# A nanobody against a Sphingomonadales DUF2147 protein

The target is a DUF2147 domain-containing protein from Sphingomonadales. Its site combines a hydrophobic loop, the strand that follows it, and neighbouring loops and a helix that carry charged side chains.

Target sequence: MKIRLFAIAASALVLSAAAPAQPAAGLQGEWRNTKNTVHMKLAPCGKSLCGTVTWAAEQQRADARKGSGRDLIGSVLLRDLQKGSDGTWRGKVFVPDINTSASGTVTQLSGDLIRVSGCTLLGIVCKTQHWHRIK

Starting nanobody, a 116-residue VHH: QVQLQESGGGLVQAGGSLRLSCVASGRVSSIYSSVWFRQAPGKERKFVAAISPTKTLYAESVKGRFTISRDNAKNTVHLQMNSLKPEDTAVYYCHSRLVGDTDYYWGKGTQVTVSS

This is the structural model for those sequences.
């Protein structure tokens, strides 16, 4: 007489209740700077998150071309963004009009508001910008 | 709104000196931090020197020859350029942030030409 043990717990017990919420989808989408002169899409790029310019006003495109020789549209402004244990995303920020990259942070302040900060030149040049969700 | 005006450029022989100035106008607040960049025709902008309330920084190619300074009373940043070389030939741009502001502004540039 073969007794078959029915594993009623065939569903994987995912202990997600103790795991911190880390919604990469919370940052994904399209964002505008406060002045609405640049639009940027945050999306996965390999194992990290990247921000790529989808639209920009003529002055900002001209400044980027003068600084780096490249169009602002299609430029990757944020790359290698990875979420830290404190909830802050850290990666690289590219500043096209001065043709310089720096370490930077992205902090999500709400579903529709992020703060992007970075310093270069040994902390002499620091910028903090707020970006607002479009999509 | 805020306007930056560079001055002090010109033609100078190698080994000579020039003093550039960057003056902010359109607001009462002082310059907080400033960066000098330079750009030769067909080349990218290159960092030259930077100043904040607590730090200065120089590109390796100008250390010991150039000195950046700030005069808050005149709302002016200076770049003293000594022992000039032909490779210093470029348009020099001031890029500054004022106290209480989050944006950096560009000046229109001043031409420096160093003849051999």
């Amino acid at each position: 007489m073969k007794i078959r043990l029915f594993a009623i717990a065939a569903s994987a017990l995912v202990l997600s209740a103790a795991a911190p919420a880390q919604p990469a989808a919370g940052l994904q989408g399209e964002w505008r700077n406060t002045k609405n002169t640049v639009h940027m899409k945050l999306a996965p790029c390999g194992k990290s998150l990247c921000g790529t310019v989808t639209w920009a006003a003529e002055q900002q495109r001209a400044d980027a071309r003068k600084g780096s020789g490249r169009d602002l549209i299609g430029s990757v402004l944020l790359r290698d963004l990875q979420k830290g244990s404190d909830g802050t995303w850290r990666g690289k920020v590219f500043v096209p009009d001065i043709n310089t990259s720096a370490s930077g942070t992205v902090t999500q302040l709400s579903g529709d508001l992020i703060r992007v900060s970075g310093c270069t030149l040994l902390g002499i040049v620091c910028k903090t910008q707020h970006w607002h969700r479009i999509k | 709104q805020v306007q930056l005006q560079e001055s002090g450029g010109g033609l100078v022989q190698a080994g000579g000196s020039l003093r550039l100035s960057c003056v902010a106008s359109g607001r009462v607040s002082s310059i907080y931090s400033s960066v000098w960049f330079r750009q030769a025709p067909g080349k990218e902008r290159k960092f030259v020197a930077a100043i904040s309330p607590t730090k200065t920084l120089y590109a390796e190619s100008v250390k010991g020859r150039f000195t950046i300074s700030r005069d808050n009373a005149k709302n002016t940043v200076h770049l003293q350029m000594n022992s000039l070389k032909p490779e210093d030939t470029a348009v020099y741009y001031c890029h500054s942030r004022l106290v209480g502001d989050t944006d950096y502004y560009w000046g229109k540039g001043t031409q420096v030409t160093v003849s051999s």

All structures and outcomes here are computed, and none has been measured. Numbering runs sequentially along each chain and follows no antibody scheme.

In the starting model, the nanobody's V35, F47, A50, S52, K55 and L57 gather around a hydrophobic patch formed by target L121, L122 and I124. In CDR3, D103 makes a salt bridge with target K35, and Y104 lies against target V125 and K127. Framework residues F37 and W106 cover target I98, while R45 and Y93 meet target K66. Each mutant is compared with the baseline, the best design so far, beginning with this one.

## The contact faces of CDR2 and CDR3

The first mutant, I51L with D103M and Y104I, is a poorer predicted binder. It has no reliable placement on the target, so only the old contacts can guide us. I51 in CDR2 merely grazes target I124, but methionine at 103 cannot keep the salt bridge to target K35, and isoleucine at 104 lacks the ring that covers target V125 and K127. Either loss could matter.

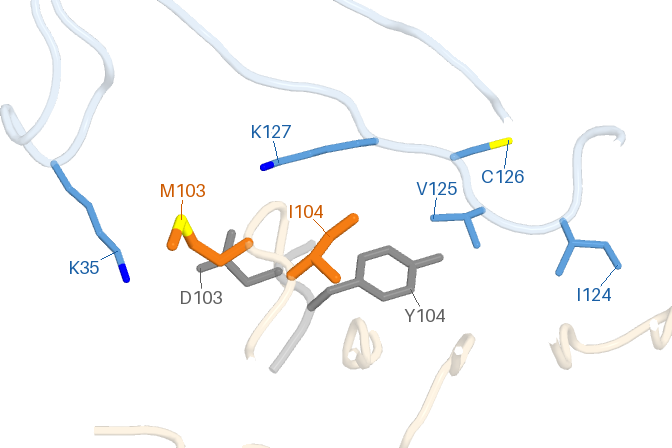
Y104I and D103M are shown near target K35, V125 and K127, with old side chains gray, new ones orange and target residues blue. Throughout, dashed lines are the polar contacts of just the one model drawn; only those that persist from model to model count as bonds in the text.

With S52A, D103G and Y104H, the modelled interface deteriorates and the binding geometry is uncertain. Alanine removes a hydroxyl beside target I124, glycine removes the charge facing target K35, and histidine offers the target strand a smaller, more polar ring. Glycine may also loosen CDR3, though these effects cannot be separated.

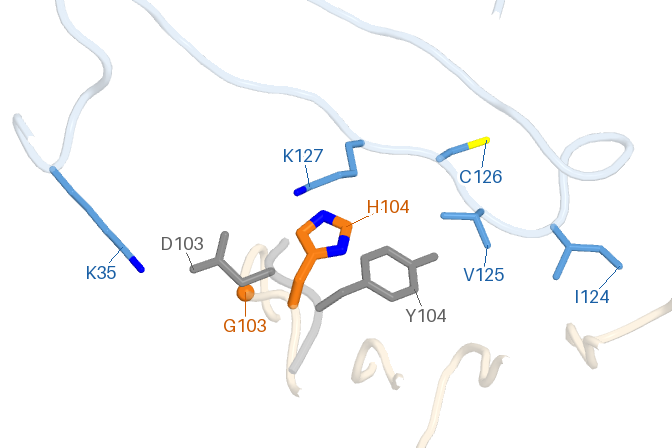
Y104H and D103G are overlaid on the baseline pose beside target K35, V125 and K127.

Pairing K55H with D103L is predicted to diminish binding, with no dependable pose. In the baseline, K55 of CDR2 rests on target I124 and hydrogen-bonds to the backbone of target L122. Histidine may be too short to do both, and leucine at 103 again deprives target K35 of its acidic partner.

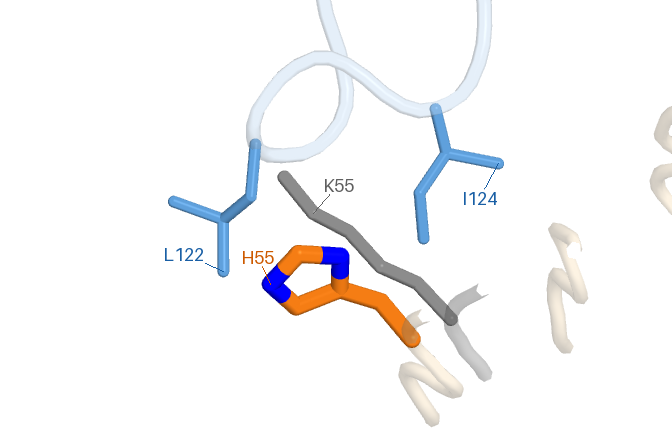
K55H is shown next to target L122 and I124.

The mutant carrying S33D, S52E and L57E is expected to be a much weaker binder. Originally, S33 in CDR1 brushes target I124, S52 sits against it, and L57 contacts target L121 and L122. The new contacts cannot be trusted, but three carboxylates would face a greasy patch with nothing to repay the cost of shedding their water.

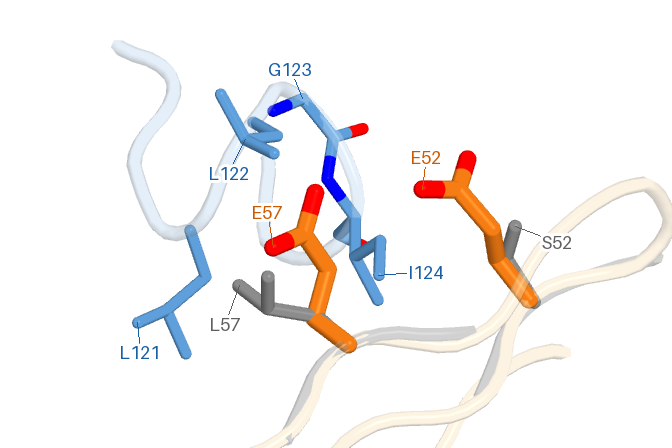
L57E and S52E are superimposed on the baseline pose by target L121, L122 and I124.

T56S together with Y104E gives a poorer predicted binder that finds no clear position. T56 in CDR2 has only a glancing contact with target I124. Suspicion therefore falls more on position 104, where glutamate replaces a ring lying across target V125 and K127.

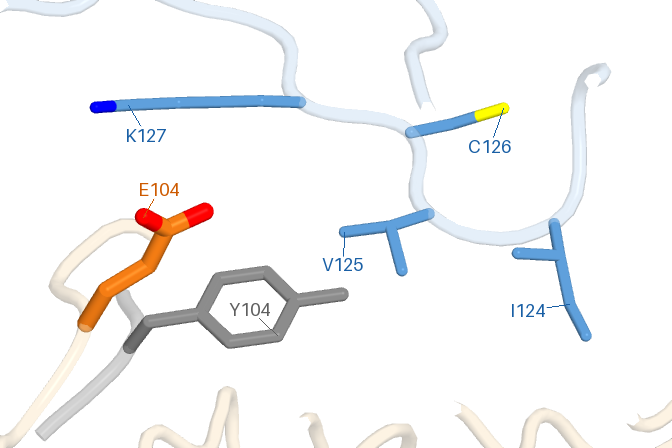
Y104E is shown along target residues I124 to K127.

## Around the hydrophobic patch

I51M alone leaves predicted binding essentially unchanged, and the change is not kept. Methionine skims target I124 just as isoleucine does, which suggests that this exchange of hydrophobic side chains is too peripheral to matter.

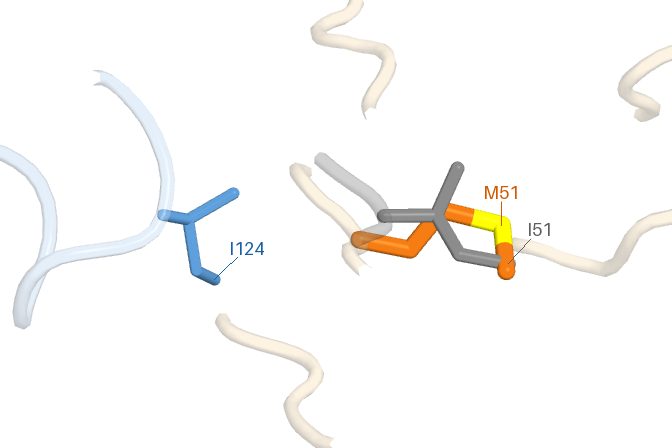
I51M is shown beside target I124.

When S33D, I51V and K55W are combined, the modelled interface deteriorates sharply and no convincing pose remains. Valine is a mild change at a marginal contact. Likelier causes are the aspartate near target I124 and the bulky tryptophan, which replaces the lysine bonded to the backbone of target L122. Both mutants containing S33D have fared very badly, but neither isolates it.

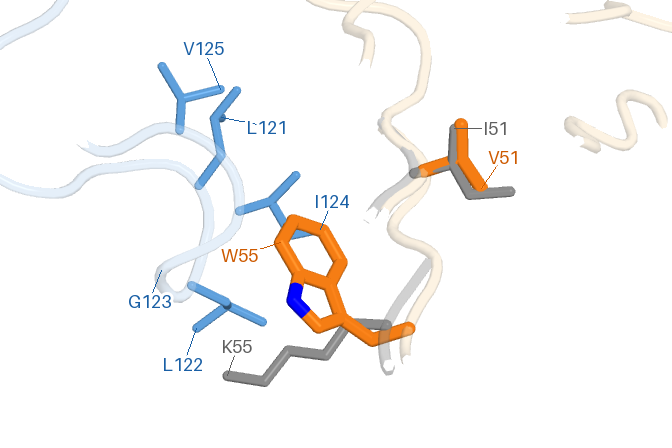
K55W and I51V are laid onto the baseline pose near target L121, L122 and I124.

A50D with L57I is predicted to diminish binding greatly, leaving the complex ill defined. The methyl group of A50 sits directly against target I124, so aspartate would probably bury a charge there. Isoleucine keeps position 57 hydrophobic, although its different branching might fit target L121 and L122 less well.

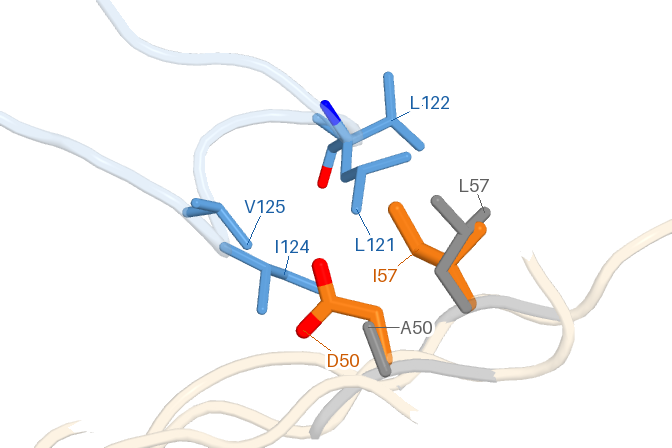
A50D and L57I are overlaid on the baseline pose against target L121, L122 and I124.

Y32G, K55Y and Y104E together are expected to make a weaker binder, again without a settled pose. Y32 in CDR1 has no persistent target contact, though glycine could make its loop more flexible. The other changes remove the lysine that reaches the backbone of target L122 and the ring that covers target V125.

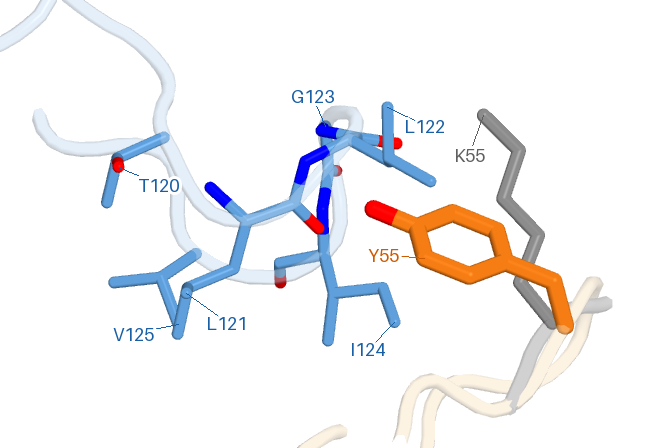
K55Y is superimposed on the baseline pose alongside target residues T120 to V125.

## Along the target strand

Y104E on its own is a poorer predicted binder, so this change is enough to cause a loss without its earlier companions. One might expect glutamate to pair with target K127, but no reliable pose supports that. The likely explanation is that target V125 and the aliphatic stem of target K127 need a broad packing surface, which also fits the mutants carrying isoleucine or histidine here.

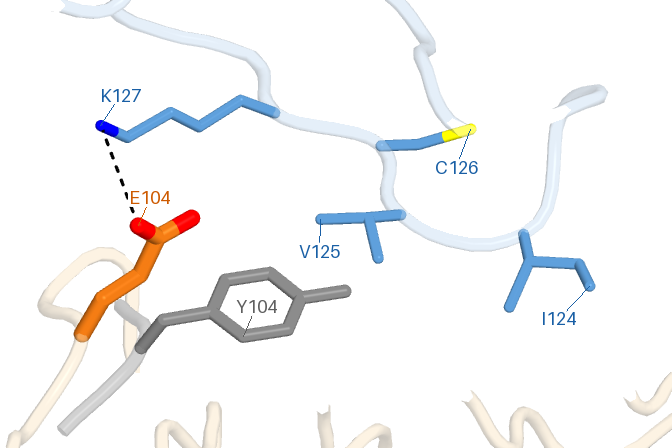
Y104E is shown facing target V125, C126 and K127.

The combination of S30R, S52N and T102E is a far better predicted binder and becomes the baseline. T102 in CDR3 has no lasting contact, whereas E102 lies along target T128, Q129 and H130. It hydrogen-bonds to target T34 and to both the side chain and backbone of target H130. N52 keeps the packing against target I124 and adds a hydrogen bond to its backbone, while position 30 stays unengaged.

Elsewhere, the nanobody's D101 gains a salt bridge and Y105 a hydrogen bond to target K35, and L57 reaches target I124. The framework gives some ground: Q39 and R45 lose hydrogen bonds to the target backbone, and Y93 stops packing against target K66. A more extensively anchored CDR3 plausibly outweighs those losses, although no single change can be credited.

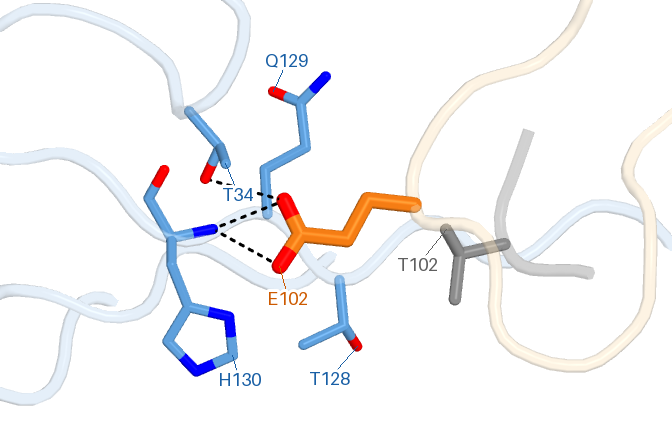
T102E is shown with target T34, T128, Q129 and H130.

On adding S33T and L98F, the modelled interface improves, and both changes are carried forward. Where serine only brushes target I124, threonine rests against target V125, presumably helped by its extra methyl group. Neither leucine nor phenylalanine at CDR3 position 98 holds a target contact, so any effect there is probably indirect. Y104 now also packs against target C126 and Y93 returns to target K66, while the nanobody's V35 leaves target L121.

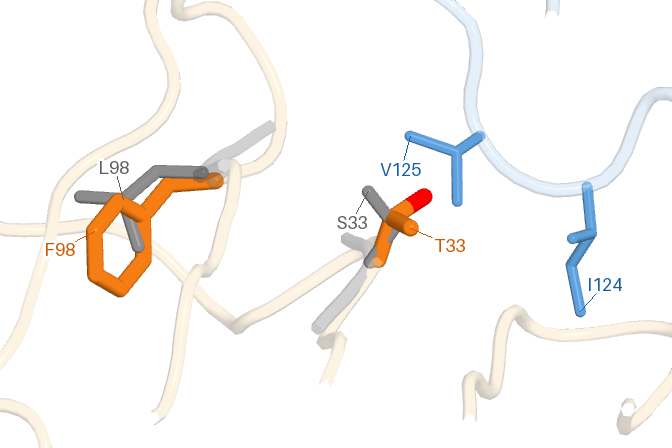
S33T and L98F are shown with target I124 and V125.

The single change A50P is predicted to boost binding and joins the baseline. Alanine contacts only target I124, whereas the proline ring spans target L121 and I124, although L57 loses its contact with the latter. A somewhat larger nonpolar side chain seems to fill this space better, consistent with the poor showing of the mutant with aspartate here.

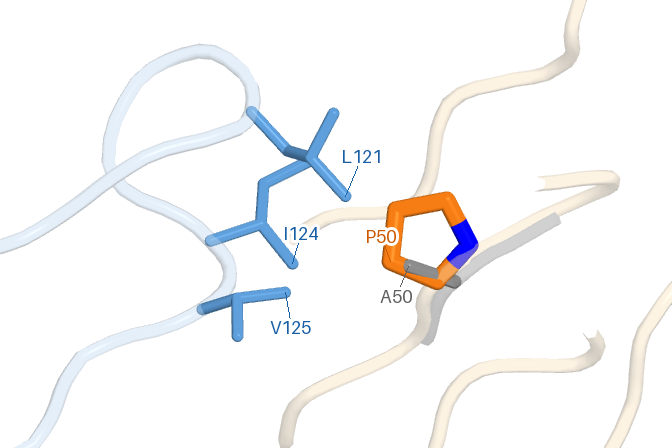
A50P is shown among target L121, I124 and V125.

The mutant with T33S, P50A and E102T is expected to be a much weaker binder, so the baseline stands. These reversions take position 33 off target V125 and position 50 off target L121. T102 only grazes target K127 and T128, losing the hydrogen bonds to target H130, and Y104 no longer packs against target C126. The three positions evidently matter as a group, and the retained R30, N52 and F98 cannot make up for them.

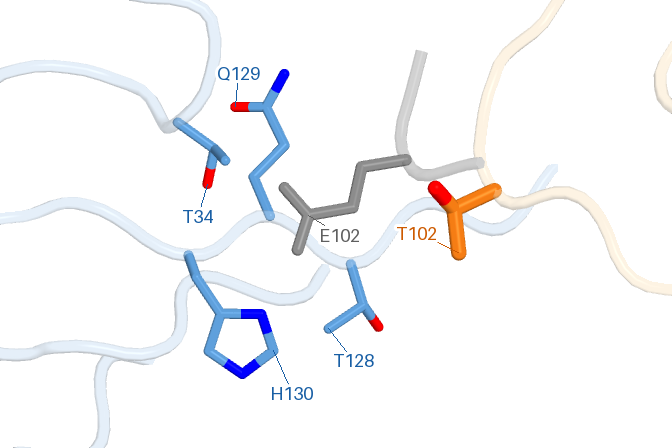
E102T is shown near target T34, T128, Q129 and H130.

With L57Y, D101P and E102V, the modelled interface deteriorates severely, and none of the changes is kept. Tyrosine at 57 holds target L122 but loses target L121, which the nanobody's V35 picks up. Proline abolishes the salt bridge from 101 to target K35, and valine at 102 gives up target Q129 and H130 for a faint touch on target T128. D103 also loses its packing against target K35, and Y105 its hydrogen bond to it, suggesting that the CDR3 contacts support one another.

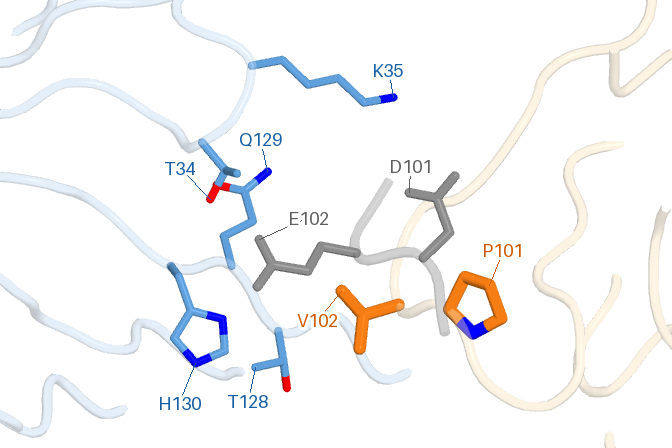
E102V and D101P are shown with target T34, K35 and T128 to H130.

## The whole interface

The best design overall carries S30R, S33T, A50P, S52N, L98F and T102E. It is a far better predicted binder than the starting nanobody, and its interface is modelled with confidence.

Final sequence: QVQLQESGGGLVQAGGSLRLSCVASGRVSRIYTSVWFRQAPGKERKFVAPINPTKTLYAESVKGRFTISRDNAKNTVHLQMNSLKPEDTAVYYCHSRFVGDEDYYWGKGTQVTVSS

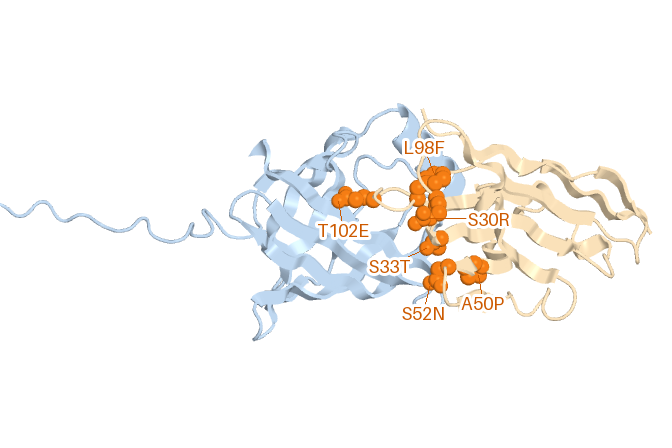
The final complex is shown with the target pale blue, the nanobody pale orange and the side chains that differ from the start as orange spheres.

Over target L121, L122, I124 and V125, the predictions favor compact, uncharged side chains: proline at nanobody position 50, leucine at 57, threonine at 33, and an asparagine at 52 that can bond to the target backbone. Of these, only the proline is tested alone. K55 adds packing against target I124, while F47 covers target L121, and F37 and W106 cover target I98.

In CDR3, they favor acidic residues that have specific partners: D101 and D103 for target K35, supported by Y105, and a glutamate at 102 long enough to reach target H130. Position 104 is best left as tyrosine, lying across target V125 to K127 and joining the nanobody's R97 in hydrogen bonding to the backbone of target C126.

The predictions argue against placing carboxylates on the hydrophobic patch, replacing the ring at 104 with an acid, and removing the CDR3 side chains that engage target K35 and H130.